# Side-chain swaps in a minibinder against futalosine hydrolase

The target was futalosine hydrolase from Chitinophagaceae.

Target sequence: MKVLITAATLPEIKPLVDWLEDQGAMNGTEIKVLITGIGMFSTAYQLGRHLAADRPDLAIQAGIAGAFRRDWAIGDTVLVKQEVLGDLGAEDNGTHRDLFEIGLWPYDMPPFTHHHLINTLDQLPAAALQLPQGSGVTVNTVSGSAATISRLEQKYQPDLESMEGAAFHYCCLREDIPFLQLRTISNYVEVRDKSKWNIPLAINNLNNTLRSLLQEL

Starting minibinder sequence: DVTVEYNEGPFATRGEAEELKRETERVIRRFKAEARRQSPKAARIRAEVKIEEWKDAQGRKKWDVFIYLIQGGSIVNTAVDRFLKAYRRRRAAQ

Backbone model:
């Protein structure tokens, strides 16, 4: 079995890499870790190049994210089942309209379903089934104003925000590759107050969940 | 084996790609030597830095640098990651 794990940065995935390097063999599972860089643009490019040359049996995106939901705790790891493009569009009289709404993309443009990038994988490892499931919005600018946050909440009702998730869903859906996106909450999406962020906790919990997931494969 | 992979590019000239390849290999050699002083497991470290030529939609030659750190270990993996971050900042500033 070939597994591709993608992360925007090495620090987000380094504990897992260190652990895998110490374990030796993973029962015939080959694991590659692709560091894509931050953002939707870099993720789509790097992932597209990799998938063209070397198709995995399963792709896993791993990273941290900001939560809109206050009933999720900092340090919670979640399975992201669908993605939407939060800020790709046009501003029309102060209103954001996405590319579907302004007609630059047809309503039924593959691989979107109802303007969302939906993971339809029905067989999940037990470690993934135990995770809360939710929806992501992908942005090119981390949300930090009340107006932006309110717009995203009202328009998409997302559970979390990342800078890479939609690109990962898009590439895997286009290439017909089974995939999982795992995100651990490092902060809440709010007017920026980094004093509440806990990136070390989020990275630790993300990597613990990834170890459990990989041991089941 | 676990492989950490980076891919850098595109480069407009092969010389630019070759320069990055040489600098990356120098970082790997330096920090592999450091890793060997700290652990016998460092004997497992392998690395490959490859240049691949391709053509864009206009037929212009481009080059990418692929970096594979195979059982690289914490010292080498961190060193290459830091070097590439600094490299990207320098390239973006030009």
């Amino acid at each position: 079995m070939k597994v591709l794990i993608t992360a925007a940065t090495l620090p987000e995935i380094k504990p897992l890499v260190d652990w895998l390097e110490d374990q030796g063999a993973m029962n015939g599972t080959e694991i590659k870790v692709l560091i894509t860089g931050i953002g939707m643009f870099s993720t789509a490019y790097q992932l597209g190049r990799h998938l063209a040359a070397d198709r995995p049996d399963l792709a896993i995106q791993a990273g941290i994210a900001g939560a809109f939901r206050r009933d999720w705790a900092i340090g919670d790891t979640v399975l992201v089942k669908q993605e939407v493009l939060g800020d790709l569009g046009a501003e029309d009289n102060g209103t954001h309209r996405d590319l579907f709404e302004i007609g630059l993309w047809p309503y039924d443009m593959p691989p979107f379903t109802h303007h969302h990038l939906i993971n339809t994988l029905d067989q999940l490892p037990a470690a993934a089934l135990q995770l809360p499931q939710g929806s992501g919005v992908t942005v090119n600018t981390v949300s930090g104003s009340a107006a932006t946050i309110s717009r995203l909440e009202q328009k998409y009702q997302p559970d979390l925000e990342s800078m890479e998730g939609a690109a990962f869903h898009y590439c895997c859906l286009r290439e017909d590759i089974p995939f999982l996106q795992l995100r651990t909450i490092s902060n809440y999406v709010e007017v920026r107050d980094k004093s509440k962020w806990n990136i070390p906790l989020a990275i630790n919990n993300l990597n613990n969940t990834l170890r459990s997931l990989l041991q089941e494969l | 084996d676990v492989t950490v992979e980076y891919n850098e590019g595109p480069f407009a000239t092969r010389g630019e790609a070759e320069e990055l390849k040489r600098e990356t290999e120098r970082v790997i050699r330096r920090f592999k030597a450091e890793a060997r002083r700290q652990s016998p497991k460092a004997a497992r470290i392998r690395a490959e830095v490859k240049i691949e030529e391709w053509k864009d939609a206009q037929g212009r030659k481009k080059w990418d640098v692929f970096i594979y750190l195979i059982q690289g270990g914490s010292i080498v993996n961190t060193a290459v990651d830091r070097f590439l971050k600094a490299y990207r900042r320098r390239r973006a500033a030009q």

All structures and changes in binding described here were predicted by computation, and none was observed experimentally.

## W54->L

The swap W54->L, in the binder's second strand, was expected to enhance affinity relative to the starting design. Tryptophan had only grazed Y45 and R49, which lie on a target helix, whereas leucine rested against R49. The stem of an arginine side chain offers a small nonpolar surface, and a compact aliphatic residue may have fitted it more easily than a broad, rigid indole ring. This variant became the reference, the best design so far and the one on which the next swap was made.

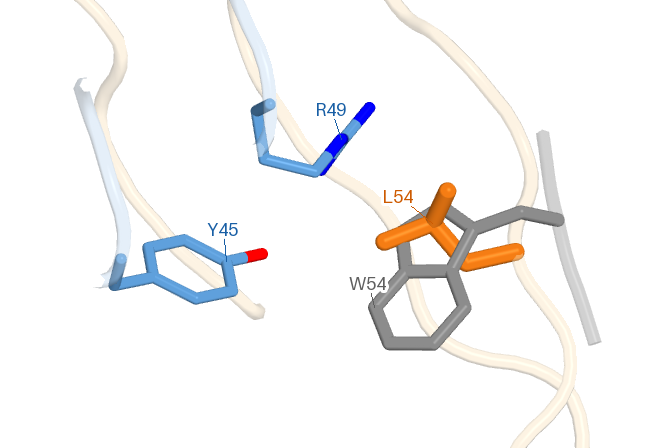
W54->L is shown beside target Y45 and R49, with the old side chain in gray, the new one in orange and the target's residues in blue. Only one of the repeated predictions is pictured each time, with dashes for its possible hydrogen bonds; the discussion ignores those that don't recur across predictions.

## E5->M

With E5->M, the design was expected to be a stronger binder than the reference. Position 5 lay in the binder's first strand, which paired with a target strand, and both residues made backbone hydrogen bonds to target V33 and I35. Glutamate had touched target L34 and formed a hydrogen bond with target H50. Methionine gave up that bond but lay against K32, L34 and H50 of the target. Its flexible, nonpolar chain probably covered this patch better, without the cost of partly burying a charge. M5 was carried forward in the new reference.

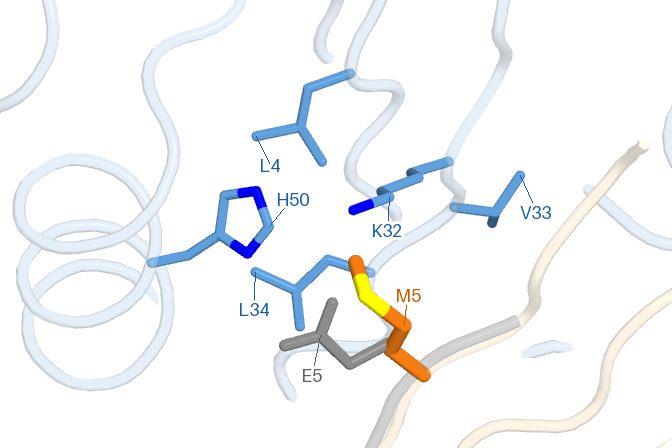
E5->M is shown with target L4, K32, V33, L34 and H50.

## Y6->I

Y6->I was expected to leave affinity about the same. At this first-strand position, isoleucine leaned on target I35 just as tyrosine had, suggesting that an aliphatic side chain could provide the nonpolar contact as well as an aromatic one. Elsewhere, binder D64 gained a hydrogen bond to target Y45, while binder N7 lost its backbone hydrogen bond to target Q46. The reference kept Y6.

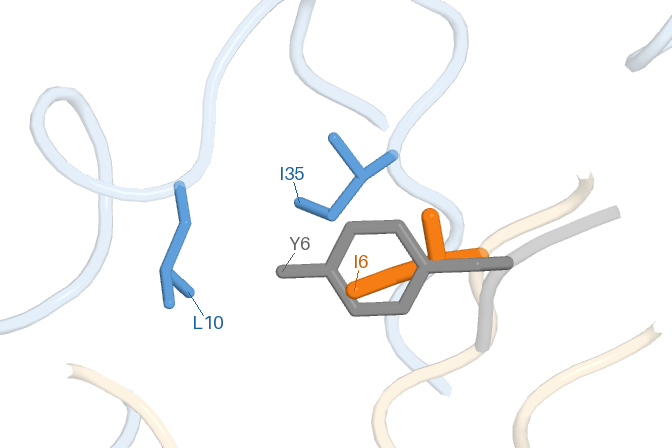
Y6->I is shown with target L10 and I35.

## T3->Y + F66->A + S74->Y + D81->I

The combination T3->Y + F66->A + S74->Y + D81->I was expected to hurt binding severely. In the reference, binder T3 had paired through its backbone with target I31 and V33, and F66, in the third strand, had brushed target R49. On the binder's third helix, S74 had made a hydrogen bond to target K14, and D81 had touched target L10.

No reliable bound arrangement was predicted for the variant, so its contacts could not be examined. The tyrosines might have crowded the interface, or the loss of phenylalanine might have loosened the binder's fold, but no single swap could be blamed. All four were discarded.

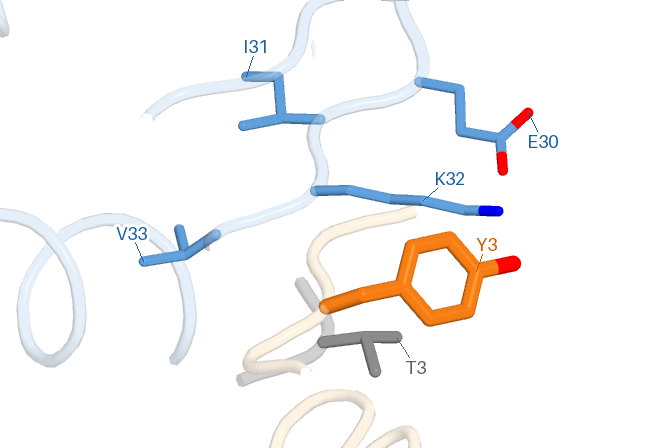
T3->Y is shown with target E30, I31, K32 and V33.

## M5->Q + L54->F + Q71->N + A86->E

A weaker binder was expected from M5->Q + L54->F + Q71->N + A86->E. Glutamine at binder position 5 preserved the strand pairing and the contact with target L34, but lost methionine's contacts with target K32 and H50. In a binder loop, Q71 had lain against target E21 and hydrogen-bonded to its backbone, whereas the shorter asparagine scarcely reached it.

Position 54 made only glancing contact with target R49 in this comparison, whether leucine or phenylalanine, and position 86 in the third helix had no lasting target contact in either form. The losses at 5 and 71 were therefore plausible causes, although neither was isolated. The reference was retained.

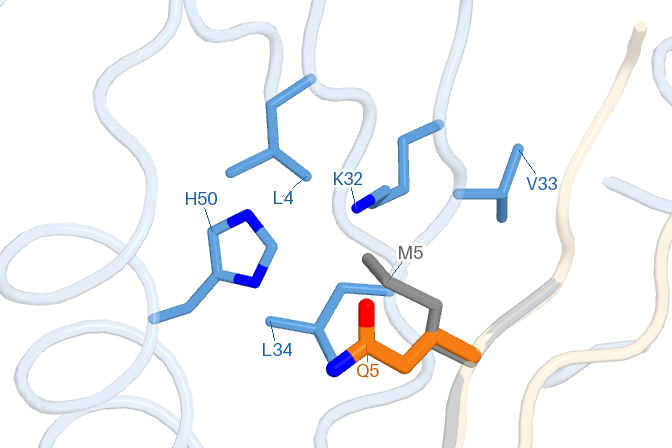
M5->Q is shown with target L4, K32, V33, L34 and H50.

## V4->I + M5->Q + Y6->Q + D81->E

Together, V4->I + M5->Q + Y6->Q + D81->E were expected to reduce affinity sharply. Three of the swaps fell consecutively in the binder's pairing strand, where V4 had sat against target V17 and I35, M5 against target K32, L34 and H50, and Y6 against target I35. The fourth lengthened the acidic side chain next to target L10.

The variant could not be placed on the target with confidence. Two polar glutamines may have stripped the strand of too much nonpolar contact, though the extra bulk at 4 or 81 could also have contributed. None of the swaps was kept.

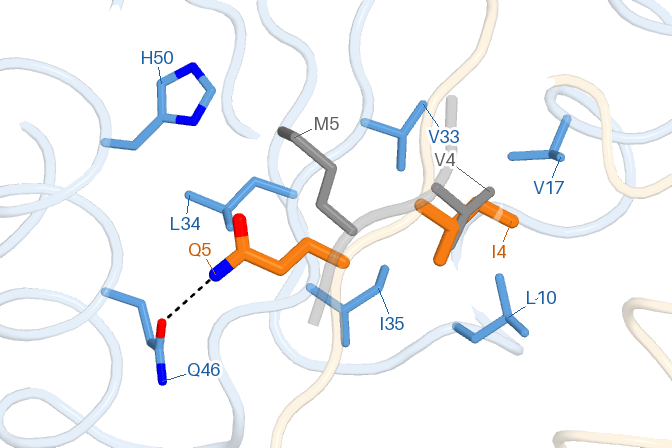
M5->Q and V4->I are shown with target L10, V17, V33, L34, I35, Q46 and H50.

## G73->P

On its own, G73->P was expected to produce a much weaker binder. The backbone of this loop glycine had formed a hydrogen bond with target E21, and with proline in its place no dependable complex was predicted. Proline lacks the amide hydrogen that a backbone donates to a carboxylate, and its ring restricts the shapes a loop can adopt. Either property could have disrupted the fit around E21. Glycine stayed in the reference.

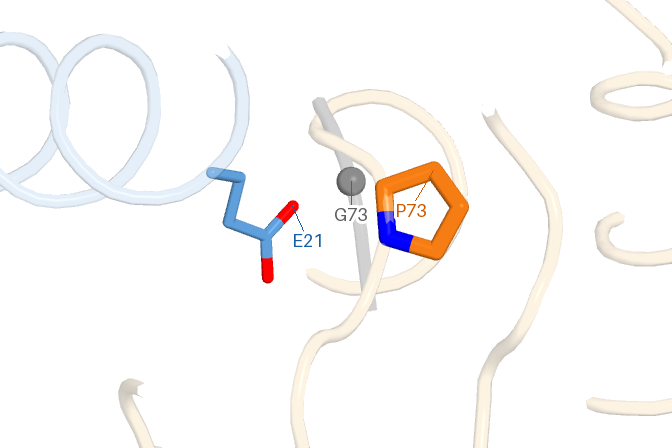
G73->P is shown with target E21.

## V2->N + M5->I + L54->Q + S74->R

A large loss of affinity was expected for V2->N + M5->I + L54->Q + S74->R. In the reference, binder V2 had rested on target L20 and E21, M5 had covered the patch around target L34, L54 had skimmed target R49, and S74 had hydrogen-bonded to target K14.

The prediction gave no trustworthy placement, so any explanation remained conjecture. Asparagine put a polar group at a nonpolar contact, branched isoleucine had less reach than methionine, and arginine brought a positive charge near a lysine. These effects could not be separated from one another or from that of Q54, and the variant was set aside.

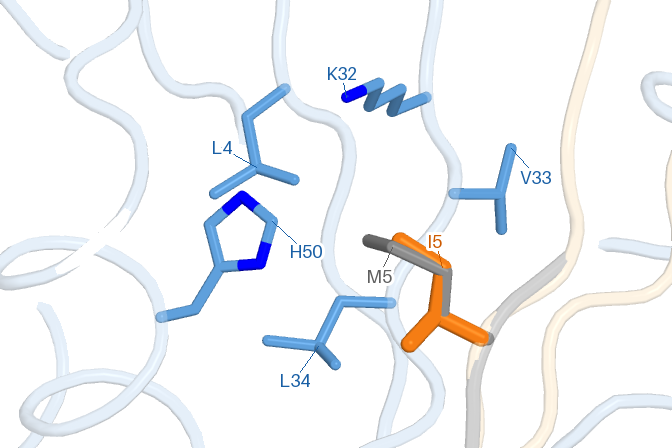
M5->I is shown with target L4, K32, V33, L34 and H50.

## E52->D

Shortening an acidic side chain in the binder's second strand, E52->D, was expected neither to help nor to hurt appreciably. Aspartate formed a salt bridge with target R49, as glutamate had. The long, flexible arginine could presumably meet a carboxylate at either distance. The reference remained unchanged.

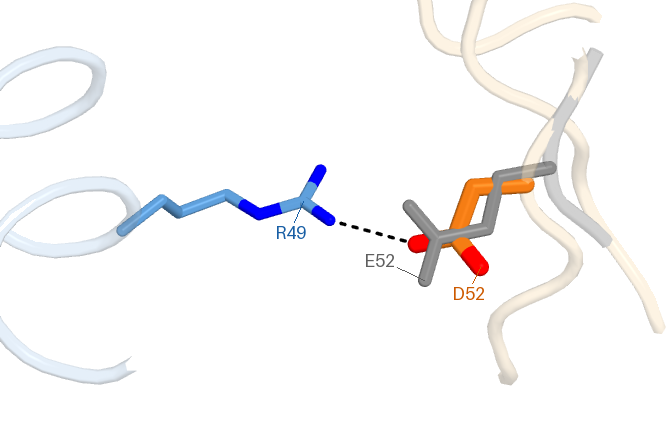
E52->D is shown with target R49.

## Y6->H

The swap Y6->H was expected to hurt binding. Histidine still lay against target I35, and binder D64 gained a hydrogen bond to target Y45, so the contacts alone did not explain the decline. Since isoleucine had been tolerated here, the smaller, more polar imidazole may simply have been a poorer partner for I35 than either tyrosine or isoleucine. Y6 was retained.

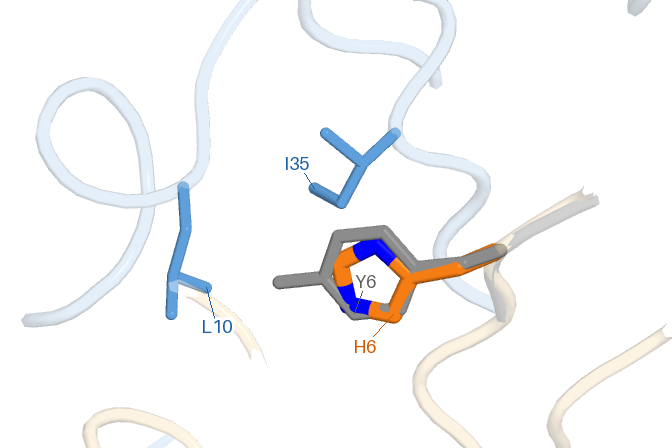
Y6->H is shown with target L10 and I35.

## E52->Q

Little change in affinity was expected from E52->Q. Removing the charge abolished this residue's salt bridge with target R49 and left glutamine only in faint contact with it. Taken with the aspartate variant, this suggested that the bridge contributed little overall, perhaps because binder D64 also paired with R49. The reference kept E52.

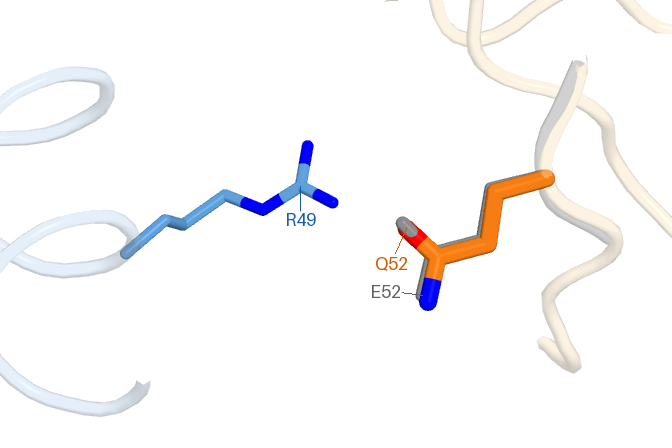
E52->Q is shown with target R49.

## V2->A

Trimming the start of the binder's first strand with V2->A was expected to reduce affinity. Valine had contacted both L20 and E21 on a target helix, but alanine reached only L20. The neighboring binder residue, T3, also lost its backbone hydrogen bond to target I31. Valine's branched side chain, which favors strand geometry, probably both filled the space beside the helix and steadied the end of the strand pairing. The swap was not adopted.

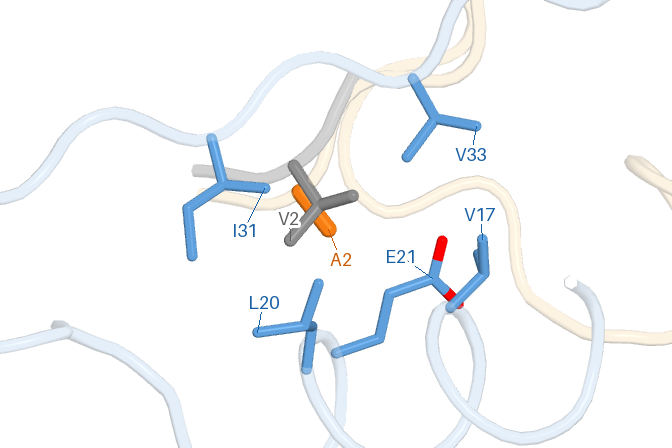
V2->A is shown with target V17, L20, E21, I31 and V33.

## Q71->M

Q71->M was expected to help. The loop glutamine had lain against target E21 and hydrogen-bonded to its backbone, and methionine kept the side-chain contact while losing the bond. An exposed hydrogen bond competes with water and may be worth little, so a nonpolar chain of similar length may have gained more by covering the stem of E21. That reading was also compatible with the earlier variant containing N71, which had hardly reached the target. The design with M71 became the reference.

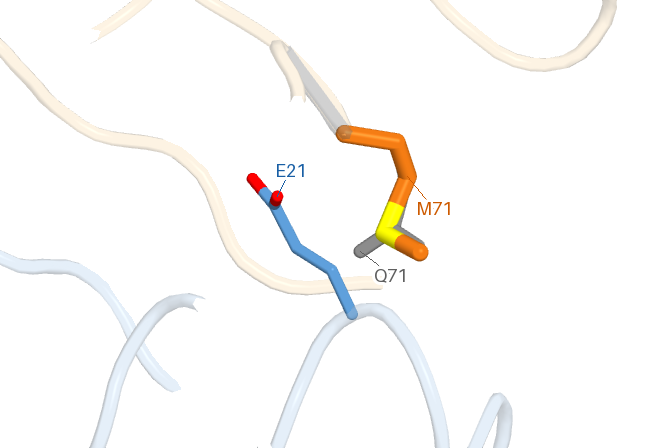
Q71->M is shown with target E21.

## L54->W

Restoring the original tryptophan through L54->W was expected to reduce affinity greatly. Leucine made only light contact with target R49 in this reference, and tryptophan lightly touched both Y45 and R49 of the target. Such marginal contacts did not account for the size of the loss. The direction nevertheless agreed with the first variant, supporting the inference that the bulky ring was poorly accommodated here. L54 was kept.

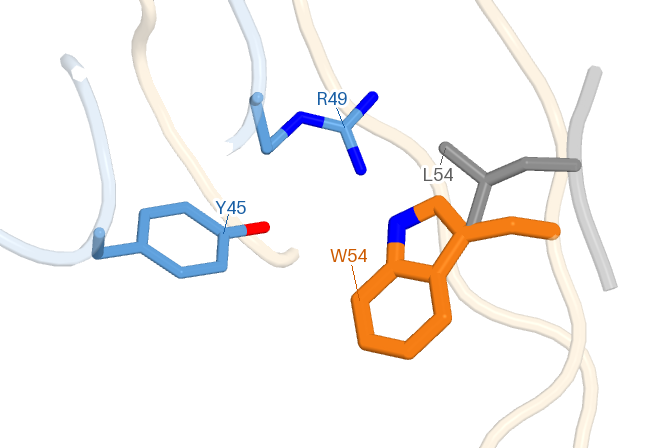
L54->W is shown with target Y45 and R49.

## R26->A + F66->H + G73->S + Y87->H

The variant R26->A + F66->H + G73->S + Y87->H was expected to be a stronger binder. Positions 26 and 87, in the binder's first and third helices, had no persistent target contact before or after, and histidine at 66 lost phenylalanine's slight contact with target R49. Serine at 73 preserved the backbone hydrogen bond to target E21, having the amide hydrogen that proline lacked.

Binder V4 gained contact with target I35, although that contact had also appeared in an earlier reference. The contacts thus offered no clear explanation, and the gain could not be assigned to any one swap. All four were carried forward.

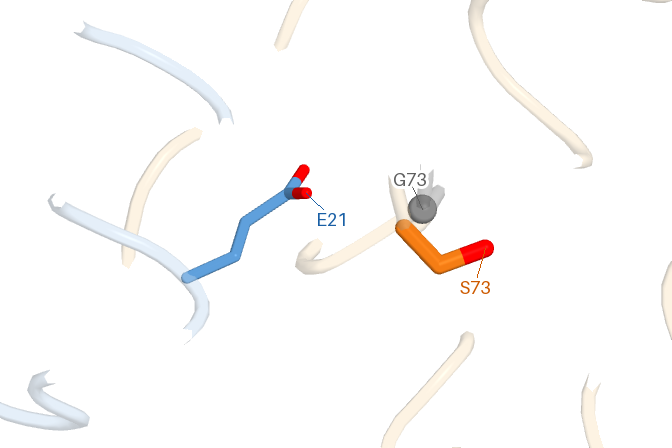
G73->S is shown with target E21.

## The final design

The last reference was the best design overall and was expected to be a far stronger binder than the starting sequence. It carried E5->M + R26->A + W54->L + F66->H + Q71->M + G73->S + Y87->H.

Final minibinder sequence: DVTVMYNEGPFATRGEAEELKRETEAVIRRFKAEARRQSPKAARIRAEVKIEELKDAQGRKKWDVHIYLIMGSSIVNTAVDRFLKAHRRRRAAQ

Its interface was predicted with confidence. The binder's second helix now also took part, with K41 forming a salt bridge to target D22 and R44 a hydrogen bond to the backbone of target E21.

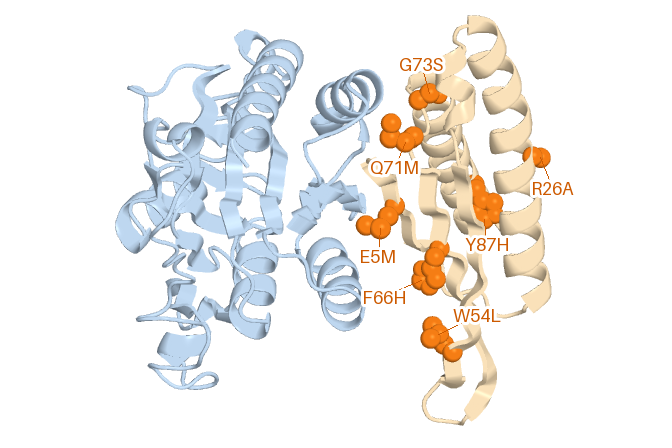
The whole final complex is shown with the target in pale blue, the binder in pale orange and the side chains that differ from the start as orange spheres.

## What the target asked of a binder

The predictions favored a binder strand paired with target I31, V33 and I35 through the backbone of positions 3 and 5, and lined with largely nonpolar side chains. Valine was preferred to alanine at binder position 2, beside target L20, and methionine to glutamate at 5, across target K32, L34 and H50. Binder V4 lay against target V17 and I35, while position 6 accepted tyrosine or isoleucine but fared worse with histidine. Binder N7 extended this edge with hydrogen bonds to target Q46.

Around target E21, the predictions favored methionine at binder position 71 and a loop able to make backbone hydrogen bonds from 72 and 73, where glycine or serine served at 73. The nearby helix contacts, from binder S74, N77 and D81 to target K14, E21 and L10 respectively, persisted but were never tested singly. Near target R49, leucine was preferred at binder position 54, and the charge at 52 appeared dispensable with D64 in place.

The clearest choices to avoid, on these predictions, were proline at 73 and tryptophan at 54, followed by alanine at 2 and histidine at 6. At positions 5 and 71, a long nonpolar side chain was expected to serve binding better than the hydrogen bond it replaced.